A nanobody against an ArsR family regulator

The starting design is a 122-residue nanobody modelled against a largely helical surface of an ArsR family transcriptional regulator from Campylobacterales. All structures and outcomes here are computed predictions, untested by experiment.

Target sequence: MDINEKVLLLAILKKESNETLNDIVLKLEDTGLFSLKEGKKLLKKLKAEQFISDSFLTLKGEAIAKNVEQEFKI

Starting nanobody: QVQLVESGGGLVQPGGSLRLSCAASGFNFGFSVMTWVRQAPGKGPEWIADINPSGSVRRDDSTKGRFTISRDNAKNTLYLQMTSLKPEDTALYYCTAREIDPLRLIVTGEYRGPGTQVTVSS

The two are predicted to dock like this:
């Protein structure tokens, strides 16, 4: 899994209930990690892989995001 | 302590090639957006290209096709391959880094090297 996909999944896992997926992409774009276009493309990919459904992580997406969180704590 | 050290510059004839390196230490290179910038005497800085942690590249149209940015995360090193060099490419070339904390999703540092001189002349 690409590092930008991992960061995006983790950010979605940790998002506040009042934040949209677009808000998360804008937050990451502000750090310089990727452009808005790249972030929207990554969201589409995560939805196609069924990690995201209806703006929320699926059970599959949540499990991967929790593993990413542990990986980044090292 | 943070260090960025560029090398590979020098005097080269028009049409020549150079490979610049930027060796990094003291920060998380693997979670940094790395950038090449150049500055000719009496001019402002000119952005050339950047490359994110995943290897995705953005580049300026003026050097597109002649300059290639790349990185080796295992060696903490950023590269700029330059070909078909022209006198107008004469400048100080330096790298910058924008370090990101992937757990907190914030920029934790911005760093710049002292640069390496590239001179393209007959």
């Amino acid at each position: 899994m690409d590092i930008n996909e991992k960061v995006l999944l983790l950010a979605i896992l940790k998002k506040e209930s009042n934040e949209t997926l677009n808000d998360i992409v804008l937050k990451l774009e502000d750090t310089g990690l990727f452009s808005l276009k790249e972030g929207k493309k990554l969201l589409k990919k995560l939805k196609a892989e069924q990690f995201i459904s209806d703006s929320f992580l699926t059970l599959k997406g949540e499990a991967i995001a929790k593993n990413v969180e542990q990986e980044f704590k090292i | 302590q943070v260090q960025l050290v560029e090398s590979g510059g020098g005097l080269v004839q028009p049409g020549g090639s150079l490979r610049l390196s930027c060796a990094a230490s003291g920060f998380n290179f693997g979670f940094s957006v790395m950038t090449w910038v150049r500055q000719a005497p009496g001019k402002g800085p000119e952005w050339i290209a950047d490359i994110n942690p995943s290897g995705s590249v953005r580049r300026d149209d003026s050097t597109k096709g002649r300059f290639t940015i790349s990185r080796d995360n295992a060696k903490n090193t950023l590269y700029l391959q330059m070909t078909s060099l022209k006198p107008e490419d004469t400048a100080l070339y330096y790298c910058t880094a924008r370090e990101i904390d992937p757990l907190r999703l914030i920029v934790t540092g911005e760093y710049r090297g002292p640069g390496t001189q590239v001179t393209v002349s007959s």

Residues are numbered sequentially along each chain, not by an antibody scheme. All three binding loops meet the target. CDR1 lies against target Ile3 and Phe72, while CDR2 hydrogen-bonds to target Asn4 and the backbone of Leu33. CDR3 spreads nonpolar side chains across target Ala11, Leu28, Thr31, Leu33, Phe72 and Lys73. Each mutant is made from, and compared with, the best design so far, called the reference. Mutations are always in the nanobody.

The first mutant changes leucine 103 to glutamate and valine 107 to threonine in CDR3. The leucine rests on target Phe72 and Lys73, the valine on Thr31. The predicted verdict is an impaired binder. No reliable pose emerges, but both mutations add polarity at packing sites, which may make them costlier to bury.

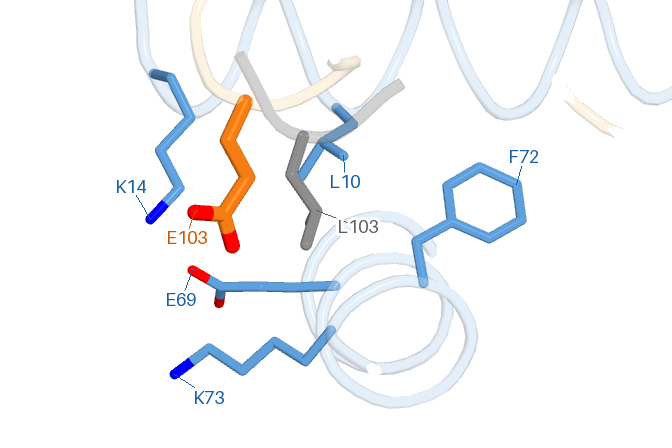
Leucine 103 to glutamate near target Phe72 and Lys73, with the old side chain gray, the new one orange and target residues blue. Each close-up shows one of several predicted models, with close polar atoms joined by dashes; only those that persist from model to model count as bonds in the text.

Serine 54 to isoleucine, in CDR2, is paired with arginine 98 to glycine, in CDR3. The serine hydrogen-bonds to target Asn4, and the arginine grazes target Asp30, Thr31 and Gly32. When these mutations enter the reference, predicted binding declines. The new placement is uncertain; crowding at 54 or a looser CDR3 could be responsible.

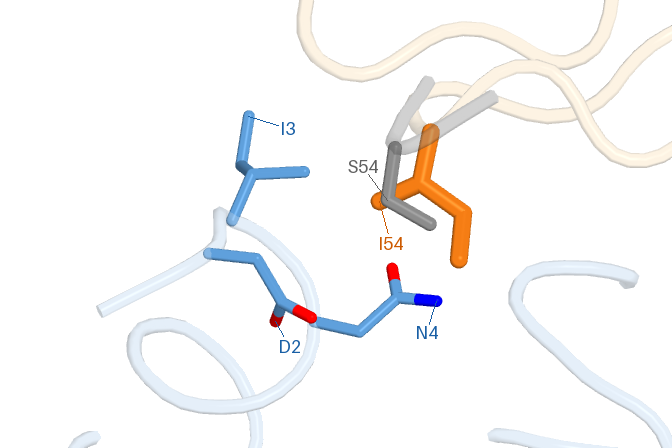
Serine 54 to isoleucine beside target Asp2, Ile3 and Asn4.

Isoleucine 100 to phenylalanine and proline 102 to tryptophan enlarge two CDR3 residues. The isoleucine touches target Thr31 and Leu33, the proline Phe72. This variant of the reference is a weaker binder in the prediction. Its contacts cannot be assigned. The aromatic rings may be too large, and removing proline also releases a constraint on the loop.

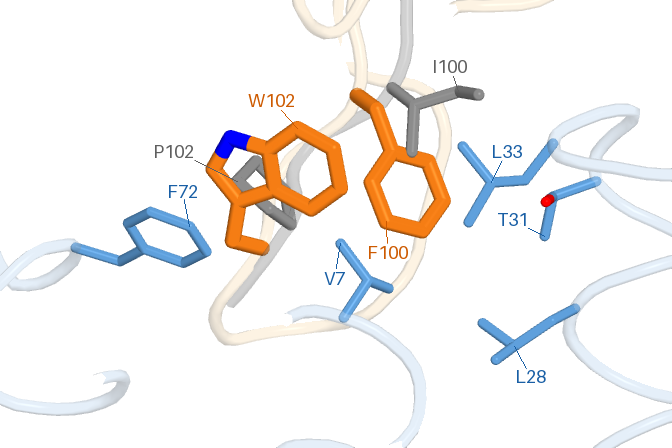
Isoleucine 100 to phenylalanine and proline 102 to tryptophan, with target Thr31, Leu33 and Phe72.

In CDR2, asparagine 52 to isoleucine and serine 54 to threonine replace the residues that hydrogen-bond to the target's Leu33 backbone and Asn4. Binding is expected to fall. The complex is poorly defined, but isoleucine has no hydrogen-bonding side chain, and both new residues branch close to the backbone, where room may be short.

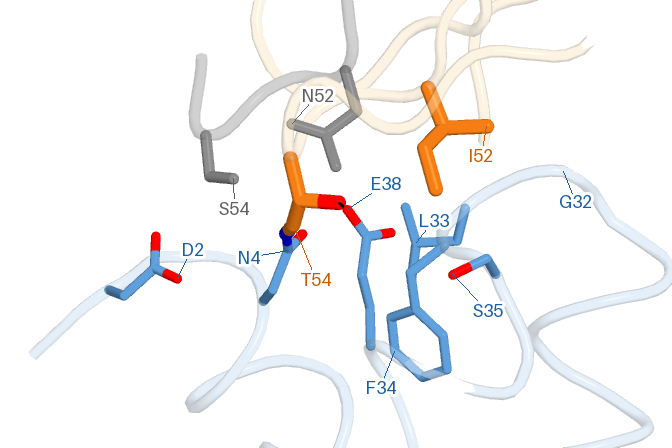
Asparagine 52 to isoleucine and serine 54 to threonine near target Asn4, Leu33 and Glu38.

Glycine 30 to glutamate and phenylalanine 31 to glycine alter CDR1, where the glycine brushes target Ile3 and the phenylalanine lies against Ile3 and Phe72. In this mutant, predicted binding is diminished. No dependable structure results. Losing the ring probably uncovers a nonpolar patch, although the added charge could also contribute.

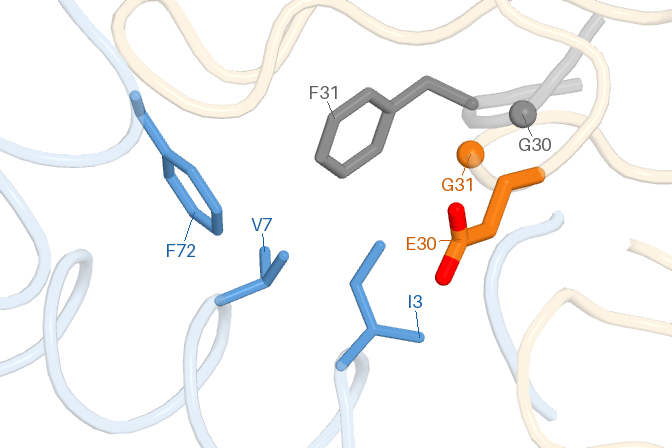
Glycine 30 to glutamate and phenylalanine 31 to glycine beside target Ile3, Val7 and Phe72.

Serine 54 to alanine, on its own, removes the hydroxyl from the partner of target Asn4. It leaves the nanobody a stronger predicted binder, and this mutant becomes the reference. Ala54 packs against Asn4 without the hydrogen bond. A hydroxyl must give up water to enter an interface, and this one perhaps does not repay that cost.

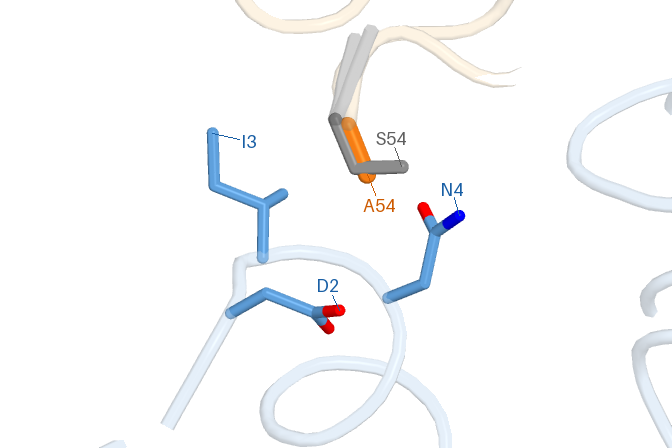
Serine 54 to alanine beside target Asp2, Ile3 and Asn4.

Alanine 54 to serine restores the hydroxyl beside target Asn4, while leucine 105 to glycine removes a CDR3 side chain resting on target Ala11 and Leu28. The computed verdict is an impaired binder. The pose is unresolved. Serine has already proved less favorable than alanine in the predictions, and glycine may add to the loss by leaving a nonpolar surface bare.

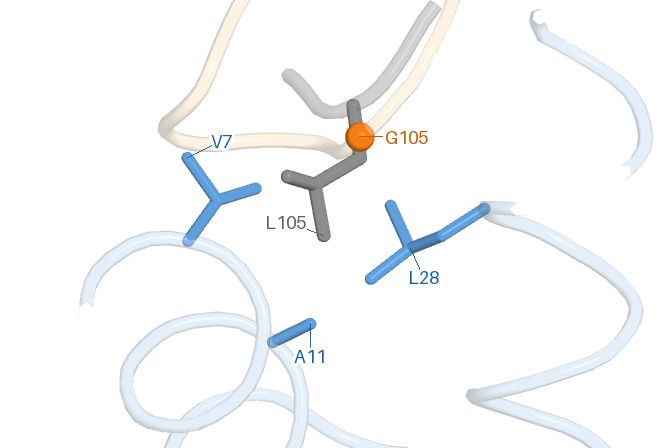
Leucine 105 to glycine near target Val7, Ala11 and Leu28.

Alanine 54 to methionine lengthens the side chain that touches target Asn4. With this single mutation in the reference, predicted binding declines sharply. The nanobody can no longer be placed with confidence. Since both residues are nonpolar, size is the likely cause: the space beside Asn4 seems to suit little more than a methyl group.

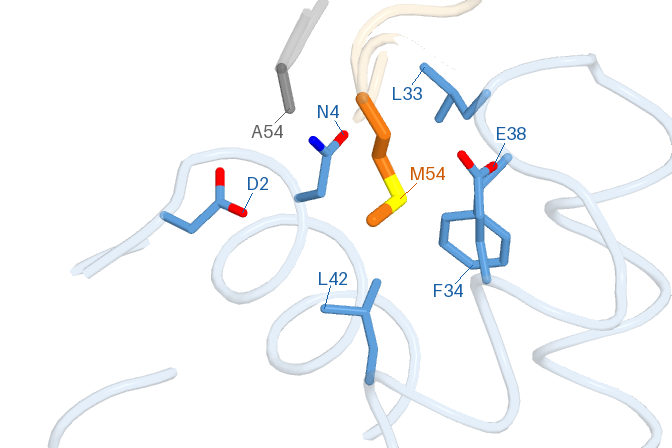
Alanine 54 to methionine among target Asp2, Asn4, Phe34 and Glu38.

Isoleucine 100 to tyrosine comes with leucine 103 to valine. The isoleucine covers target Thr31 and Leu33, and the leucine meets Phe72 and Lys73. As a variant of the reference, this is a weaker predicted binder. Its interface is uncertain. Tyrosine may crowd position 100, as phenylalanine may have done, and the shorter valine may not reach its partners.

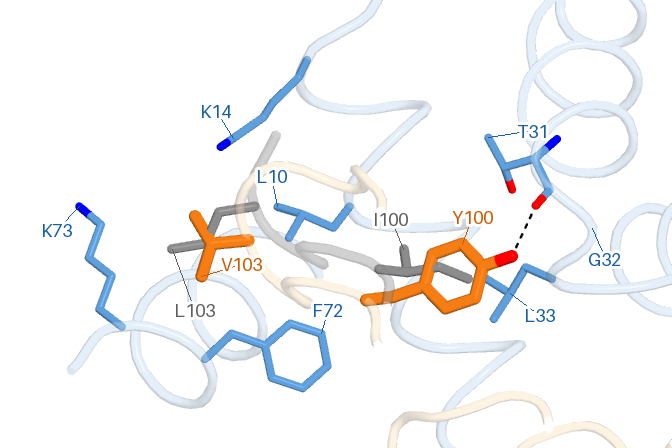
Isoleucine 100 to tyrosine and leucine 103 to valine, with target Thr31, Leu33, Phe72 and Lys73.

Phenylalanine 31 to tyrosine adds a hydroxyl to the ring on target Ile3 and Phe72, and leucine 105 to phenylalanine enlarges the residue on target Ala11 and Leu28. Binding is expected to rise greatly, and both mutations pass into the reference. Tyr31 keeps the same partners, while Phe105 extends its packing to target Val7, Leu10 and Lys14. Nearby, nanobody Leu103 gains a backbone hydrogen bond to target Lys14 and contact with Glu69, and nanobody Ala54 now touches target Asp2. The ring at 105 plausibly fills space between the helices that leucine left open, though neither mutation is tested alone.

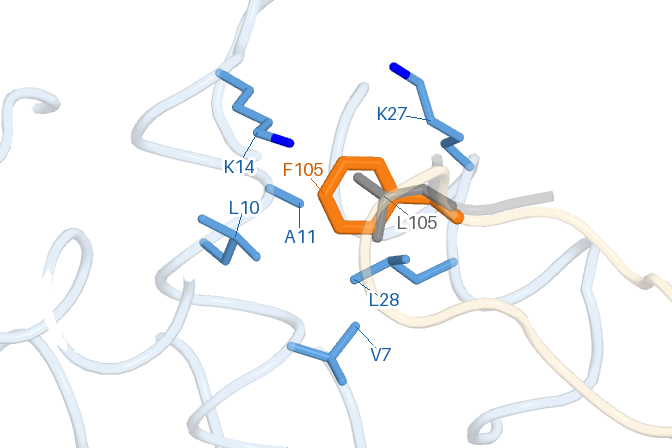
Leucine 105 to phenylalanine among target Val7, Leu10, Ala11, Lys14 and Leu28.

Proline 53 to tryptophan replaces a CDR2 residue lying on target Ile3 and Leu33, and valine 107 to tyrosine replaces one on target Thr31. The mutant's predicted binding is greatly diminished. No clear pose is found. Either large ring could hold the surfaces apart, and CDR2 may also depend on proline for its shape.

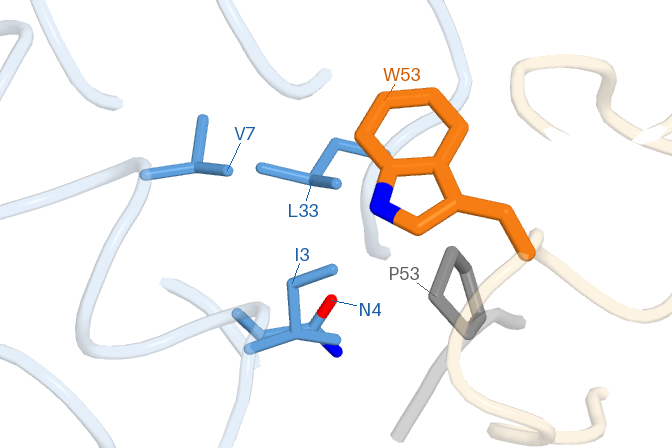
Proline 53 to tryptophan near target Ile3, Asn4, Val7 and Leu33.

Alanine 54 to histidine is combined with proline 102 to leucine. The alanine sits against target Asp2 and Asn4, the proline against Phe72. The pair leaves the nanobody a much weaker predicted binder. Yet His54 keeps its packing and hydrogen-bonds to Asp2, Leu102 adds target Ile3 and Val7, and nanobody Val33 and Asn52 gain packing on target Gly32 and Leu33, respectively. These contacts do not explain the loss. Strain at 54 or a more flexible CDR3 might outweigh them.

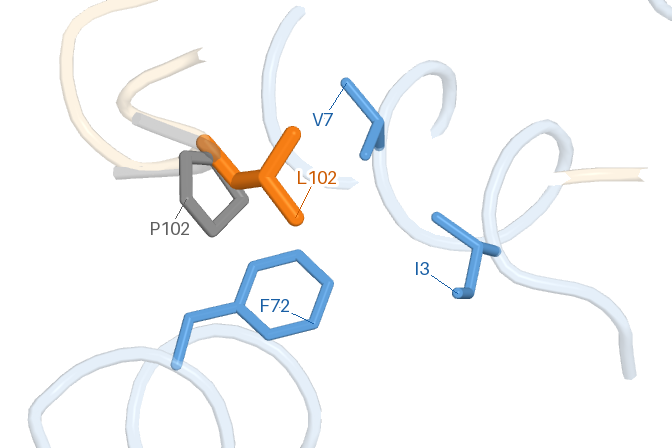
Proline 102 to leucine beside target Ile3, Val7 and Phe72.

Valine 107 to glutamine puts a longer, polar side chain in place of the one touching target Thr31. The predicted verdict is a severely impaired binder. The new contacts are unknown, but here the effect belongs to one position. A compact nonpolar group seems to be preferred, which also fits the earlier mutants carrying threonine or tyrosine at 107.

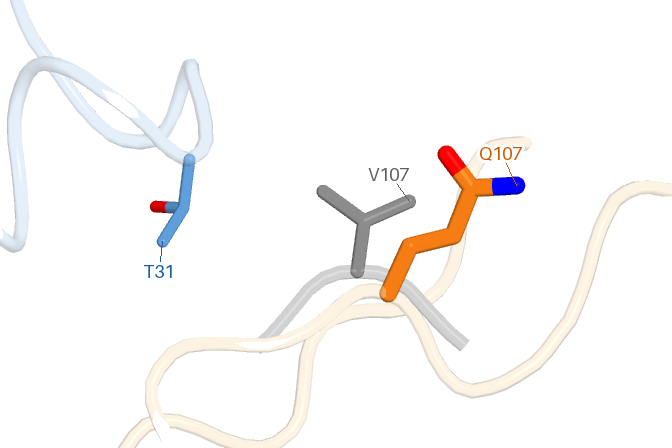
Valine 107 to glutamine beside target Thr31.

Asparagine 28 to threonine changes a CDR1 residue with no lasting target contact, and serine 56 to threonine changes a CDR2 residue that hydrogen-bonds to target Glu38. When both are introduced, predicted binding improves, and the mutant becomes the reference. Thr28 still has no consistent partner, whereas Thr56 keeps the hydrogen bond and also packs against Glu38. Its added methyl group is a reasonable explanation, although an indirect effect from position 28 cannot be excluded.

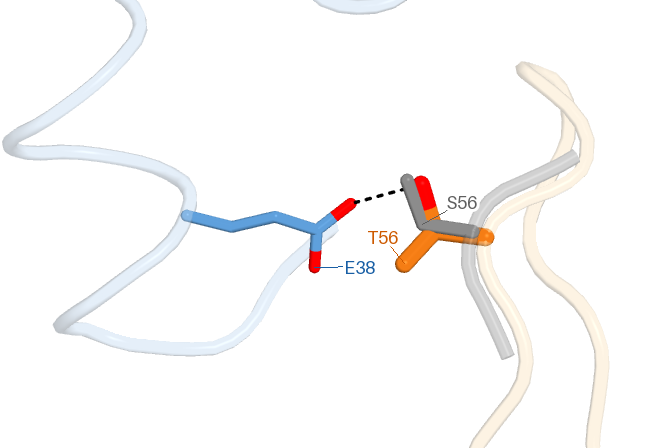
Serine 56 to threonine beside target Glu38.

Asparagine 52 to glutamine and alanine 54 to histidine enlarge two CDR2 residues. In the reference, the asparagine hydrogen-bonds to target Asn4, Glu38 and the Leu33 backbone, and the alanine touches Asp2 and Asn4. This variant is predicted to be a far weaker binder. It has no trustworthy pose. Glutamine's extra carbon may push the amide out of line with its partners, and histidine again brings bulk to position 54.

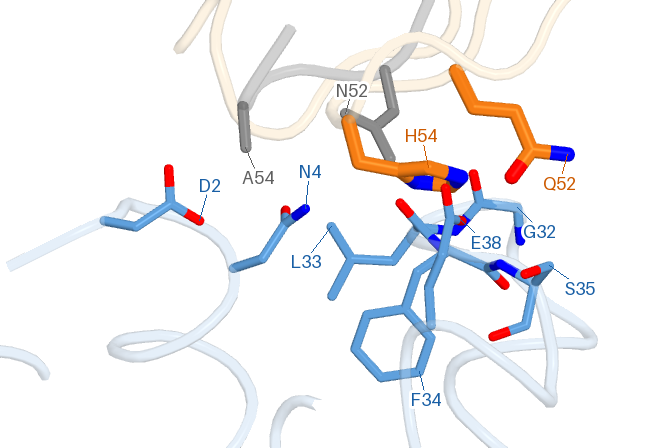
Asparagine 52 to glutamine and alanine 54 to histidine near target Asp2, Asn4, Leu33 and Glu38.

Tyrosine 31 to valine removes the ring on target Ile3 and Phe72, while phenylalanine 105 to tyrosine adds a hydroxyl to the ring among target Val7, Leu10, Ala11, Lys14 and Leu28. Binding is expected to fall steeply. Val31 only grazes Ile3, and Tyr105 keeps Ala11 and Leu28 but trades its other partners for target Lys27. Nanobody Pro102 shifts from target Phe72 to Val7. Nanobody Leu103 gains target Leu10 but loses its hydrogen bond to Lys14, and the bond from nanobody Asn52 to target Asn4 also disappears. Lost coverage at 31, a hydroxyl that resists burial at 105, or both may unsettle the interface.

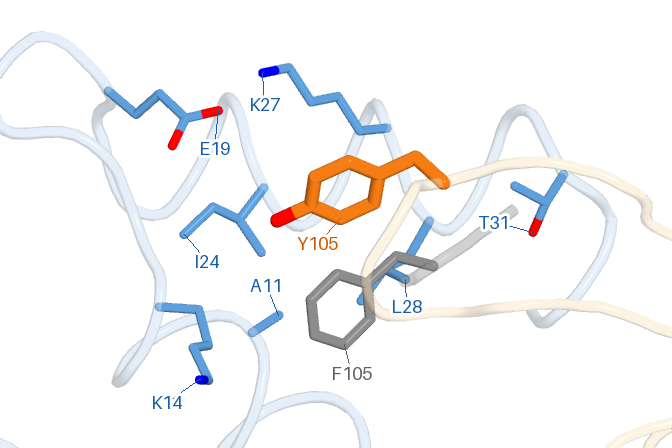
Phenylalanine 105 to tyrosine among target Ala11, Lys14, Lys27 and Leu28.

The best design overall therefore carries asparagine 28 to threonine, phenylalanine 31 to tyrosine, serine 54 to alanine, serine 56 to threonine and leucine 105 to phenylalanine. It is predicted to bind far better than the starting nanobody, and its interface is modelled with confidence.

Final nanobody: QVQLVESGGGLVQPGGSLRLSCAASGFTFGYSVMTWVRQAPGKGPEWIADINPAGTVRRDDSTKGRFTISRDNAKNTLYLQMTSLKPEDTALYYCTAREIDPLRFIVTGEYRGPGTQVTVSS

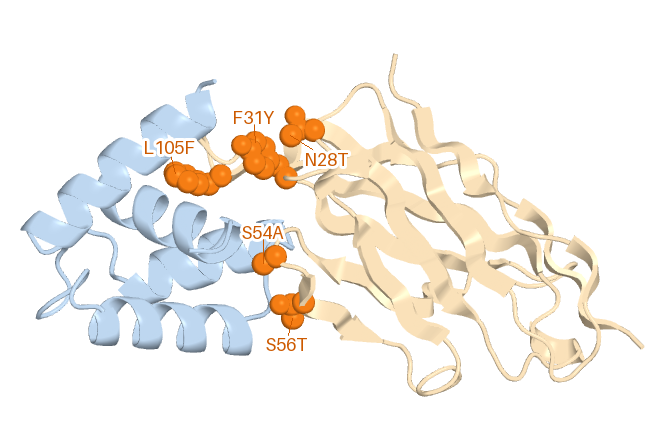
The final complex, with the target pale blue, the nanobody pale orange and the side chains that differ from the start shown as orange spheres.

Against this target, the predictions favor broad nonpolar packing beside a small, closely fitted polar patch. The packing comes from an aromatic ring at nanobody position 31, over target Ile3 and Phe72, and from CDR3. There, Phe105 lies among target Val7, Leu10, Ala11, Lys14 and Leu28, while Pro102 and Leu103 meet target Phe72. Nanobody Ile100 and Val107 cover target Thr31, whose backbone hydrogen-bonds to nanobody Arg98.

In CDR2, the predictions favor asparagine at 52 for its hydrogen bonds to target Asn4, Leu33 and Glu38, proline at 53 against Ile3 and Leu33, a small alanine at 54 beside Asp2 and Asn4, and threonine at 56 on Glu38.

The clearest things to avoid, each supported by a single mutation, are bulk at 54 and a long polar side chain at 107. Paired mutations argue more tentatively against replacing Asn52 or either proline, placing an aromatic ring at 100, shortening or charging Leu103, removing the ring at 31, and using glycine or tyrosine at 105.